The target is a type II toxin-antitoxin system RelE/ParE family toxin from Bacteroidota.

Target sequence: MALKIIWNKRALNNFNKILDYLEHSFGEQTAKSFVVRSYNIIEQLSENPNLGSLELKAKNIRGILISKHNRLFYRLTEEEIILLNFFDIRQKPKKKKY

Starting binder sequence: MSKENKRLIQLVEELFEDVISELEEMAGDPNAAKALKEVKELFKEVKKEAKKASDDDVADFLGKKKAKLRKILKKYGINVEGLQ

Computed backbone of the complex, before any changes:
Amino acid sequence: MALKIIWNKRALNNFNKILDYLEHSFGEQTAKSFVVRSYNIIEQLSENPNLGSLELKAKNIRGILISKHNRLFYRLTEEEIILLNFFDIRQKPKKKKY
Amino acid sequence: MSKENKRLIQLVEELFEDVISELEEMAGDPNAAKALKEVKELFKEVKKEAKKASDDDVADFLGKKKAKLRKILKKYGINVEGLQ
């Protein structure tokens, strides 16, 4: 049974920031490819929630690569996959991942 | 509706238009013709729901519609560049 996807505010905001950056720096096709890749991963997670690597056991937080430079961090609950952040892995280590 | 959500809707609608165009180029294939019919119906739903969607729901509903698009193409054995 597929789990419900919940977009938290930070995830939505950073998803949109990445799209804006990609569109302006590399064009619409690059932004569109990121949308496709992101949605494909989210669909896979809804059917296989443990696909991502465990990041924080106590809160059941996992991470999965969307692209070369971006990871999706999410939290599993009994019924939901909560999208926490789309994170640019090139950012400095002190940047909060989730 | 926010600027960001309008852009996301535009990108997903263009994805649908690209898929429809590619399916139309396959017009001699009976499976492509069946897929085209279903994709066009799904695209009508996307356009209708995009007009009604609250800002909080846009990213989620578009993801679900994109997932349905992929399933239709899989059902008919169609492989479209840029959807993988």

Every structure and outcome here is a computed prediction, and none has been checked by experiment.

Round one makes Glu4→Asp + Arg7→Ile + Ala59→Thr in the binder. In its first helix, Glu4 rests on the target's Asn16 and Arg7 forms salt bridges to the target's Asp20 and Glu23; in the third, Ala59 meets target Trp7 and Tyr39. Against the running best, here the starting design, predicted binding is far weaker. No reliable placement emerges. Losing the arginine's charge is a plausible cause, though not an isolated one.

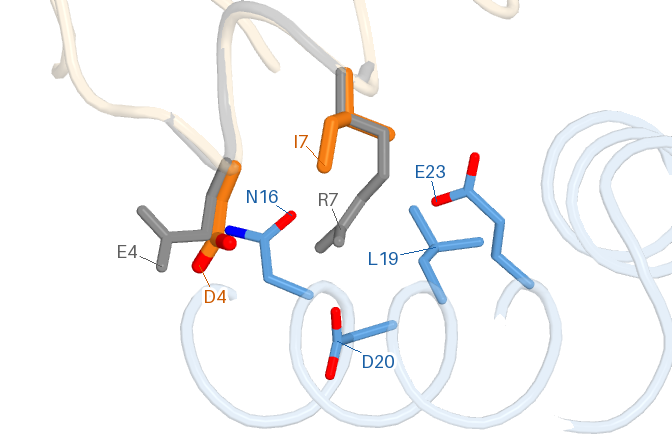
Arg7→Ile and Glu4→Asp overlaid on the earlier pose, with old side chains gray, new ones orange, and target Asn16, Leu19, Asp20 and Glu23 blue. Dashes in these pictures mark polar contacts in a single prediction; the discussion ignores those that don't recur across predictions.

Round two tries Glu4→Asp + Leu8→Gln + Leu83→Ala. Glu4 touches target Asn16, Leu8 lies against target Phe15 and Val35, and the backbone of loop residue Leu83 hydrogen-bonds to target Asn40. The predicted effect is that binding gets much weaker. The complex is again uncertain; polar glutamine may suit that hydrophobic patch poorly.

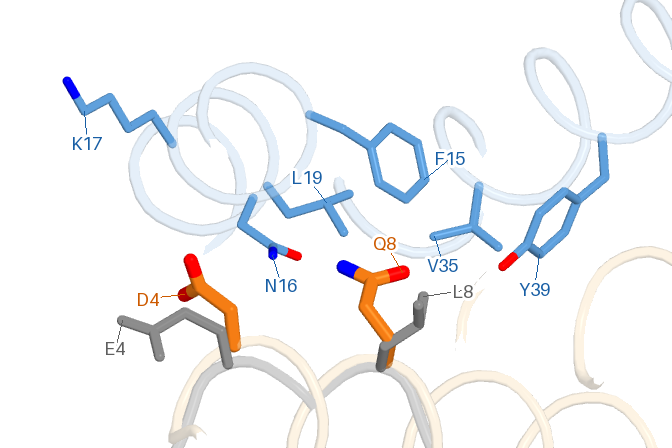
Leu8→Gln and Glu4→Asp on the earlier pose, near target Phe15, Asn16, Leu19 and Val35.

Round three makes Leu83→Tyr alone, at the residue whose backbone binds target Asn40. With it in place, predicted binding is much stronger, and the change is kept. The tyrosine only grazes target Gln29, Lys32 and Val36, while binder Leu15 picks up target Lys32. These light contacts hardly explain so large a gain.

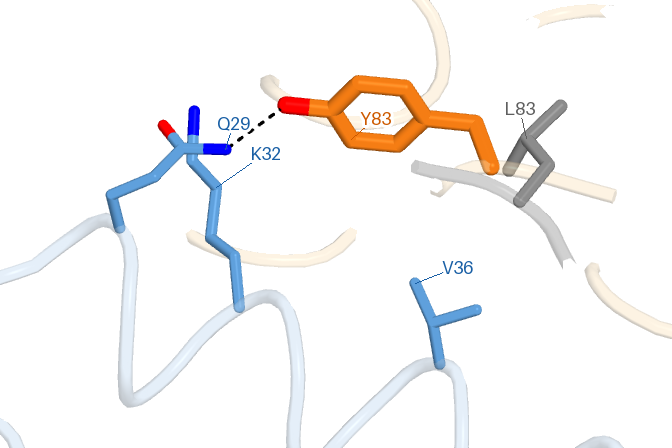
Leu83→Tyr beside target Gln29, Lys32 and Val36.

Round four changes the third helix with Ala59→Gly + Asp60→Glu + Lys66→Val. Ala59 contacts target Trp7 and Tyr39, Asp60 brushes target Ile5 and Trp7, and Lys66 lies across target Val36 and Tyr39 while hydrogen-bonding to Asn40. What this does to predicted binding is leave it about as is, so the running best stands. Gly59 hydrogen-bonds through its backbone to target Trp7, Glu60 stays peripheral, and Val66 keeps only Tyr39. Gains and losses may cancel.

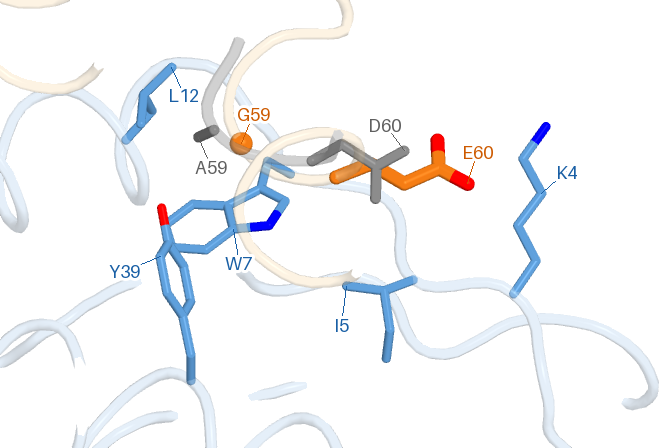
Ala59→Gly and Asp60→Glu near target Lys4, Ile5, Trp7, Leu12 and Tyr39.

Round five brings Glu4→Leu + Glu14→Asp + Arg70→Glu. Glu4 touches target Asn16, while Glu14 and Arg70 form salt bridges to target Lys32 and Glu43 respectively. For this variant, binding is expected to be much weaker than the running best's. Leu4 adds contact with target Asp20, but both bridges disappear. Aspartate is probably too short, and Glu70 puts an acid where a base complemented the target.

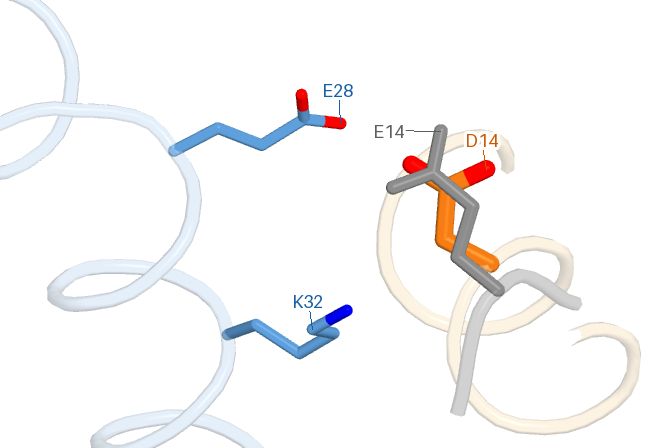
Glu14→Asp with target Glu28 and Lys32.

Round six tests Gly82→Ala, at a loop residue that skims target Val36. In predicted binding, the advantage goes to the running best by a wide margin. Ala82 finds no stable partner, binder Glu14 and Leu15 lose target Lys32, and binder Gln84 loses its backbone bond to target Asn40. In this background, the methyl group may reposition the tail.

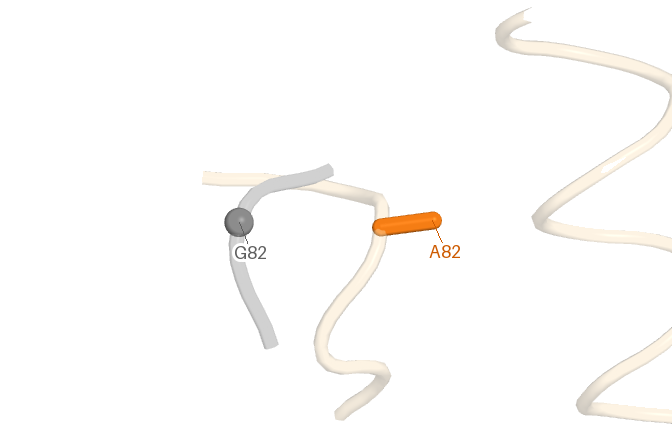
Gly82→Ala, with the old binder overlaid on the new pose and no target residue near enough to draw.

Round seven takes Ala59→Gly by itself, where alanine sits on target Trp7 and bonds through its backbone to Tyr39. The computed effect is that binding gets far weaker. Glycine scarcely reaches either, and binder Leu8 and Leu11 lose some packing. The methyl group probably helps seat the helix, a loss the accompanying changes in round four may have offset.

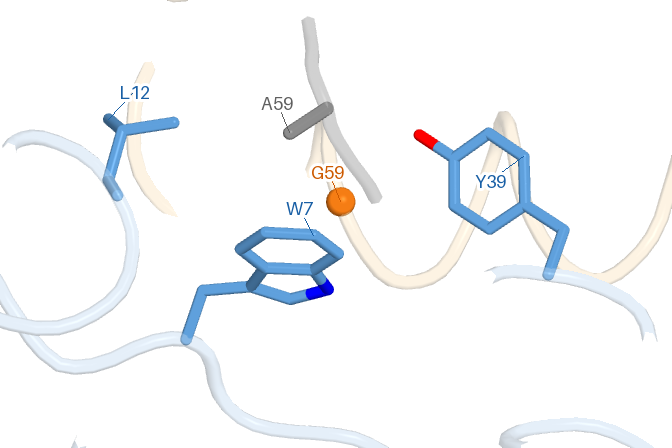
Ala59→Gly near target Trp7, Leu12 and Tyr39.

Round eight combines Glu4→Ser + Ser54→Thr + Lys66→Val. Glu4 meets target Asn16, loop residue Ser54 has no regular partner, and Lys66 spans target Val36, Tyr39 and Asn40. With these in place, modelled binding is stronger, and all three carry forward. Ser4 keeps Asn16, Thr54 remains uninvolved, and Val66 rests on Tyr39. Binder Asn5 gains a hydrogen bond to target Asn16, and binder Arg7 trades target Asp20 for Glu28. Those shifts also appear in round four, so the shared valine may cause them, though it cannot claim the gain alone.

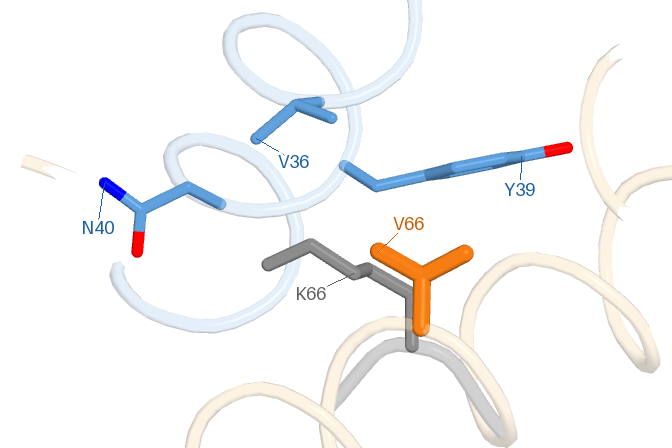
Lys66→Val with target Val36, Tyr39 and Asn40.

Round nine tries Leu8→Phe + Val12→Leu + Asp55→Glu. Leu8 lies against target Phe15, Val12 grazes target Val35 and Tyr39, and loop residue Asp55 brushes target Leu12. What these do to predicted binding is weaken it sharply. No dependable pose results; two enlarged side chains on one helical face may crowd the interface.

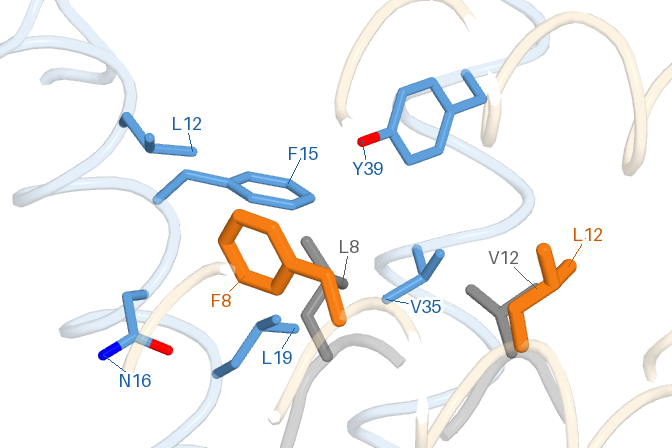
Leu8→Phe and Val12→Leu near target Phe15, Leu19, Val35 and Tyr39.

Round ten makes Leu15→Ile + Gly63→Tyr + Gly82→Ala. Leu15 covers target Lys32, Val35 and Val36, while Gly63 just reaches target Tyr39 and Gly82 target Val36. We'd expect this variant to bind more strongly, and it becomes the running best. Ile15 keeps the same partners, Ala82 brushes target Gln29 and Ser33, and binder Arg70 gains a salt bridge to target Glu43. Tyr63 spreads over target Ile5, Tyr39, Ile42 and Glu43. Filling that space is the likeliest benefit, though it is not tested separately. Ala82, costly alone, is carried along in this new context.

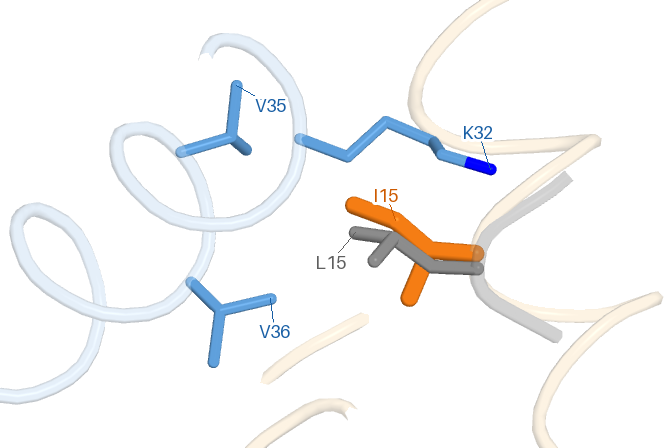
Leu15→Ile against target Lys32, Val35 and Val36.

Round eleven tests Leu11→Tyr + Ile15→Trp + Tyr63→Ser. Leu11 rests on target Glu28 and Lys32, Ile15 on target Lys32, Val35 and Val36, and Tyr63 on the patch around target Ile42. Predicted binding favors the running best. Tyr11 adds contacts, including a hydrogen bond to target Glu23, and Trp15 shifts toward target Tyr39 and Asn40. Ser63 hydrogen-bonds to target Trp7 but keeps only Ile5 of its old partners, and binder Glu14 loses target Lys32. The new contacts apparently fail to repay those losses.

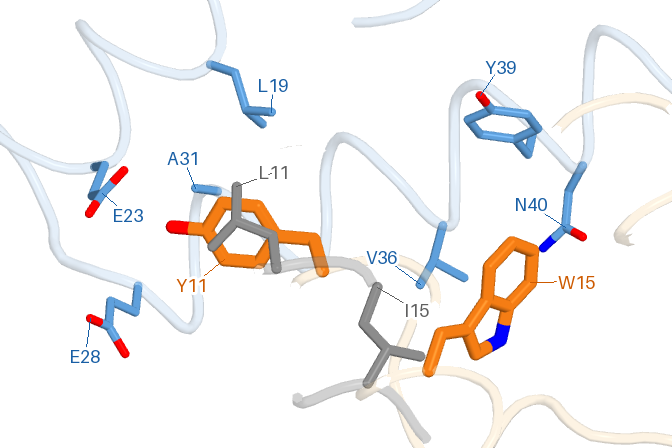
Leu11→Tyr and Ile15→Trp among target Leu19, Glu23, Glu28, Val36, Tyr39 and Asn40.

Round twelve brings Glu14→Arg + Leu62→Ile + Tyr63→Phe. Glu14 pairs with target Lys32 despite nearby Glu28, and Leu62 and Tyr63 both lean on target Tyr39. The predicted effect is that binding gets weaker. Ile62 and Phe63 retain their partners, but Arg14 forfeits the salt bridge, and binder Arg7 loses target Glu28. Complementing Lys32 may matter more than avoiding Glu28.

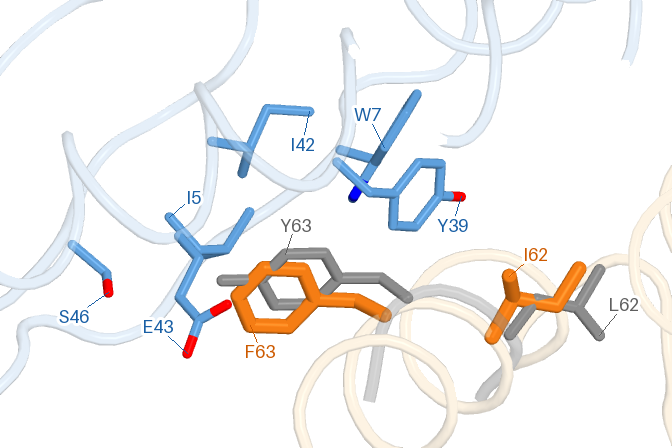
Tyr63→Phe and Leu62→Ile near target Ile5, Tyr39, Ile42 and Glu43.

Round thirteen makes Arg7→Glu, where the arginine bridges target Glu23 and Glu28. With it in place, predicted binding is far weaker. Both bridges vanish, and Glu7 faces target Asp20 and Glu23. As a lone change, this is good evidence that the acidic patch prefers a positive partner.

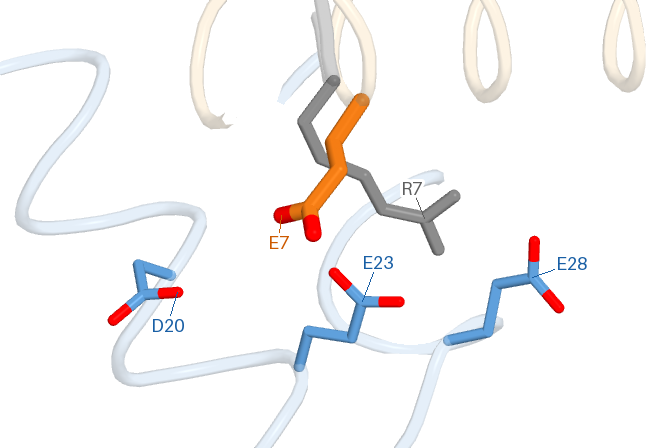
Arg7→Glu facing target Asp20, Glu23 and Glu28.

Round fourteen tries Leu11→Pro + Leu62→Phe + Ala67→Gly. Leu11 contacts target Glu28 and Lys32, Leu62 target Tyr39, and Ala67, faintly, target Glu43. What these do to modelled binding is weaken it greatly. The binder has no convincing placement, perhaps because proline and glycine destabilize both contacting helices.

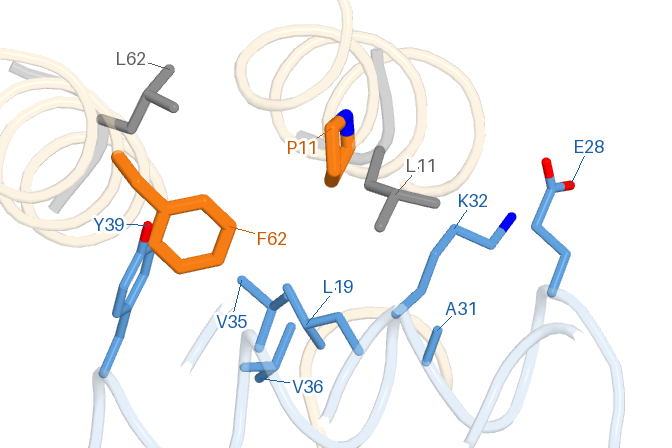
Leu11→Pro and Leu62→Phe on the earlier pose, near target Glu28, Lys32, Val35 and Tyr39.

Round fifteen combines Asp18→Leu + Leu62→Tyr + Ala67→Phe. Asp18 forms a salt bridge to target Lys32, Leu62 sits on target Tyr39, and Ala67 skims target Glu43. For this variant, binding is expected to be far weaker. Its pose is unresolved, and either the missing charge or the added bulk could be responsible.

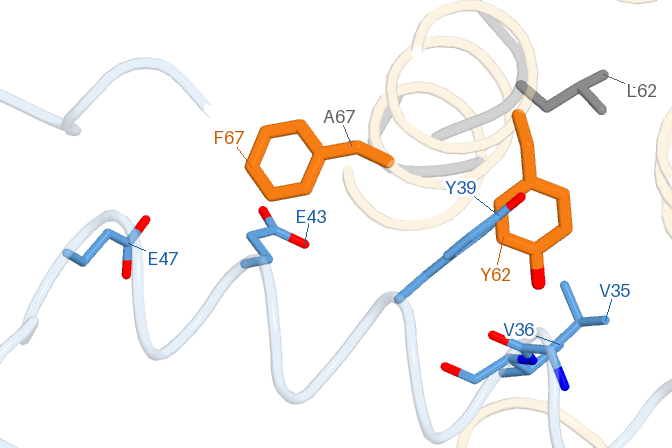
Leu62→Tyr and Ala67→Phe on the earlier pose, near target Val36, Tyr39, Glu43 and Glu47.

Round sixteen makes Asp55→Arg + Asp60→Glu + Tyr63→Phe. Asp55 brushes target Leu12, Asp60 brushes target Ile5 and Trp7, and Tyr63 covers target Ile5, Tyr39, Ile42 and Glu43. In predicted binding, the running best has a large advantage. Arg55 makes no lasting contact, Glu60 remains marginal, and Phe63 keeps the tyrosine's partners, so the contacts leave the drop unexplained.

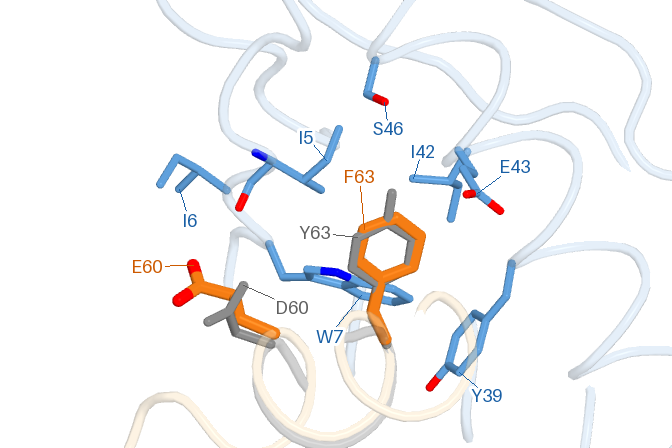
Tyr63→Phe and Asp60→Glu near target Ile5, Trp7, Tyr39, Ile42 and Glu43.

The best design overall comes from round ten and carries Glu4→Ser + Leu15→Ile + Ser54→Thr + Gly63→Tyr + Lys66→Val + Gly82→Ala + Leu83→Tyr. Its interface is confidently modelled, and its predicted binding is far stronger than the starting design's.

Final binder sequence: MSKSNKRLIQLVEEIFEDVISELEEMAGDPNAAKALKEVKELFKEVKKEAKKATDDDVADFLYKKVAKLRKILKKYGINVEAYQ

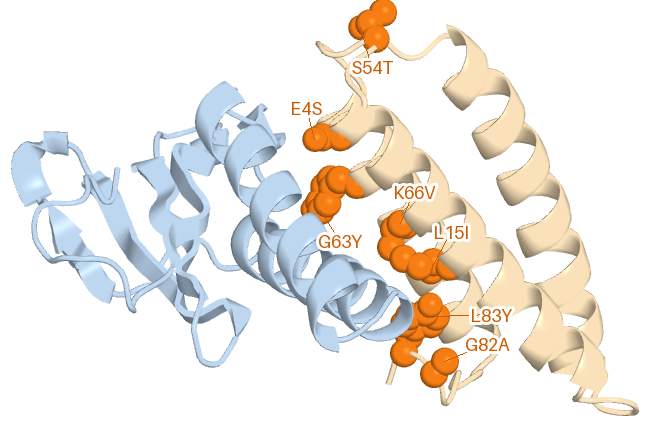
The final complex, with the target pale blue, the binder pale orange, and side chains differing from the start as orange spheres.

The predictions favor matched charges around a hydrophobic center. The binder's Arg7 should face target Glu23 and Glu28, its Glu14 and Asp18 target Lys32, and its Arg70 target Glu43. Medium aliphatic side chains at binder positions 8, 11 and 15 suit the surface running from target Phe15 to Val36, as Leu62 and Val66 suit target Tyr39. The models also favor alanine at binder position 59 against target Trp7, tyrosine at 63 over target Ile5, Tyr39 and Ile42, and tyrosine at 83 along target Gln29, Lys32 and Val36.

They argue against reversing those charges, most directly at position 7. Helix-breaking residues and extra bulk at binder positions 8, 11, 12, 15, 62 and 67 also fare poorly, although that evidence comes from combined changes. Positions 59 and 82 show that a change's predicted effect alone need not match its effect in company.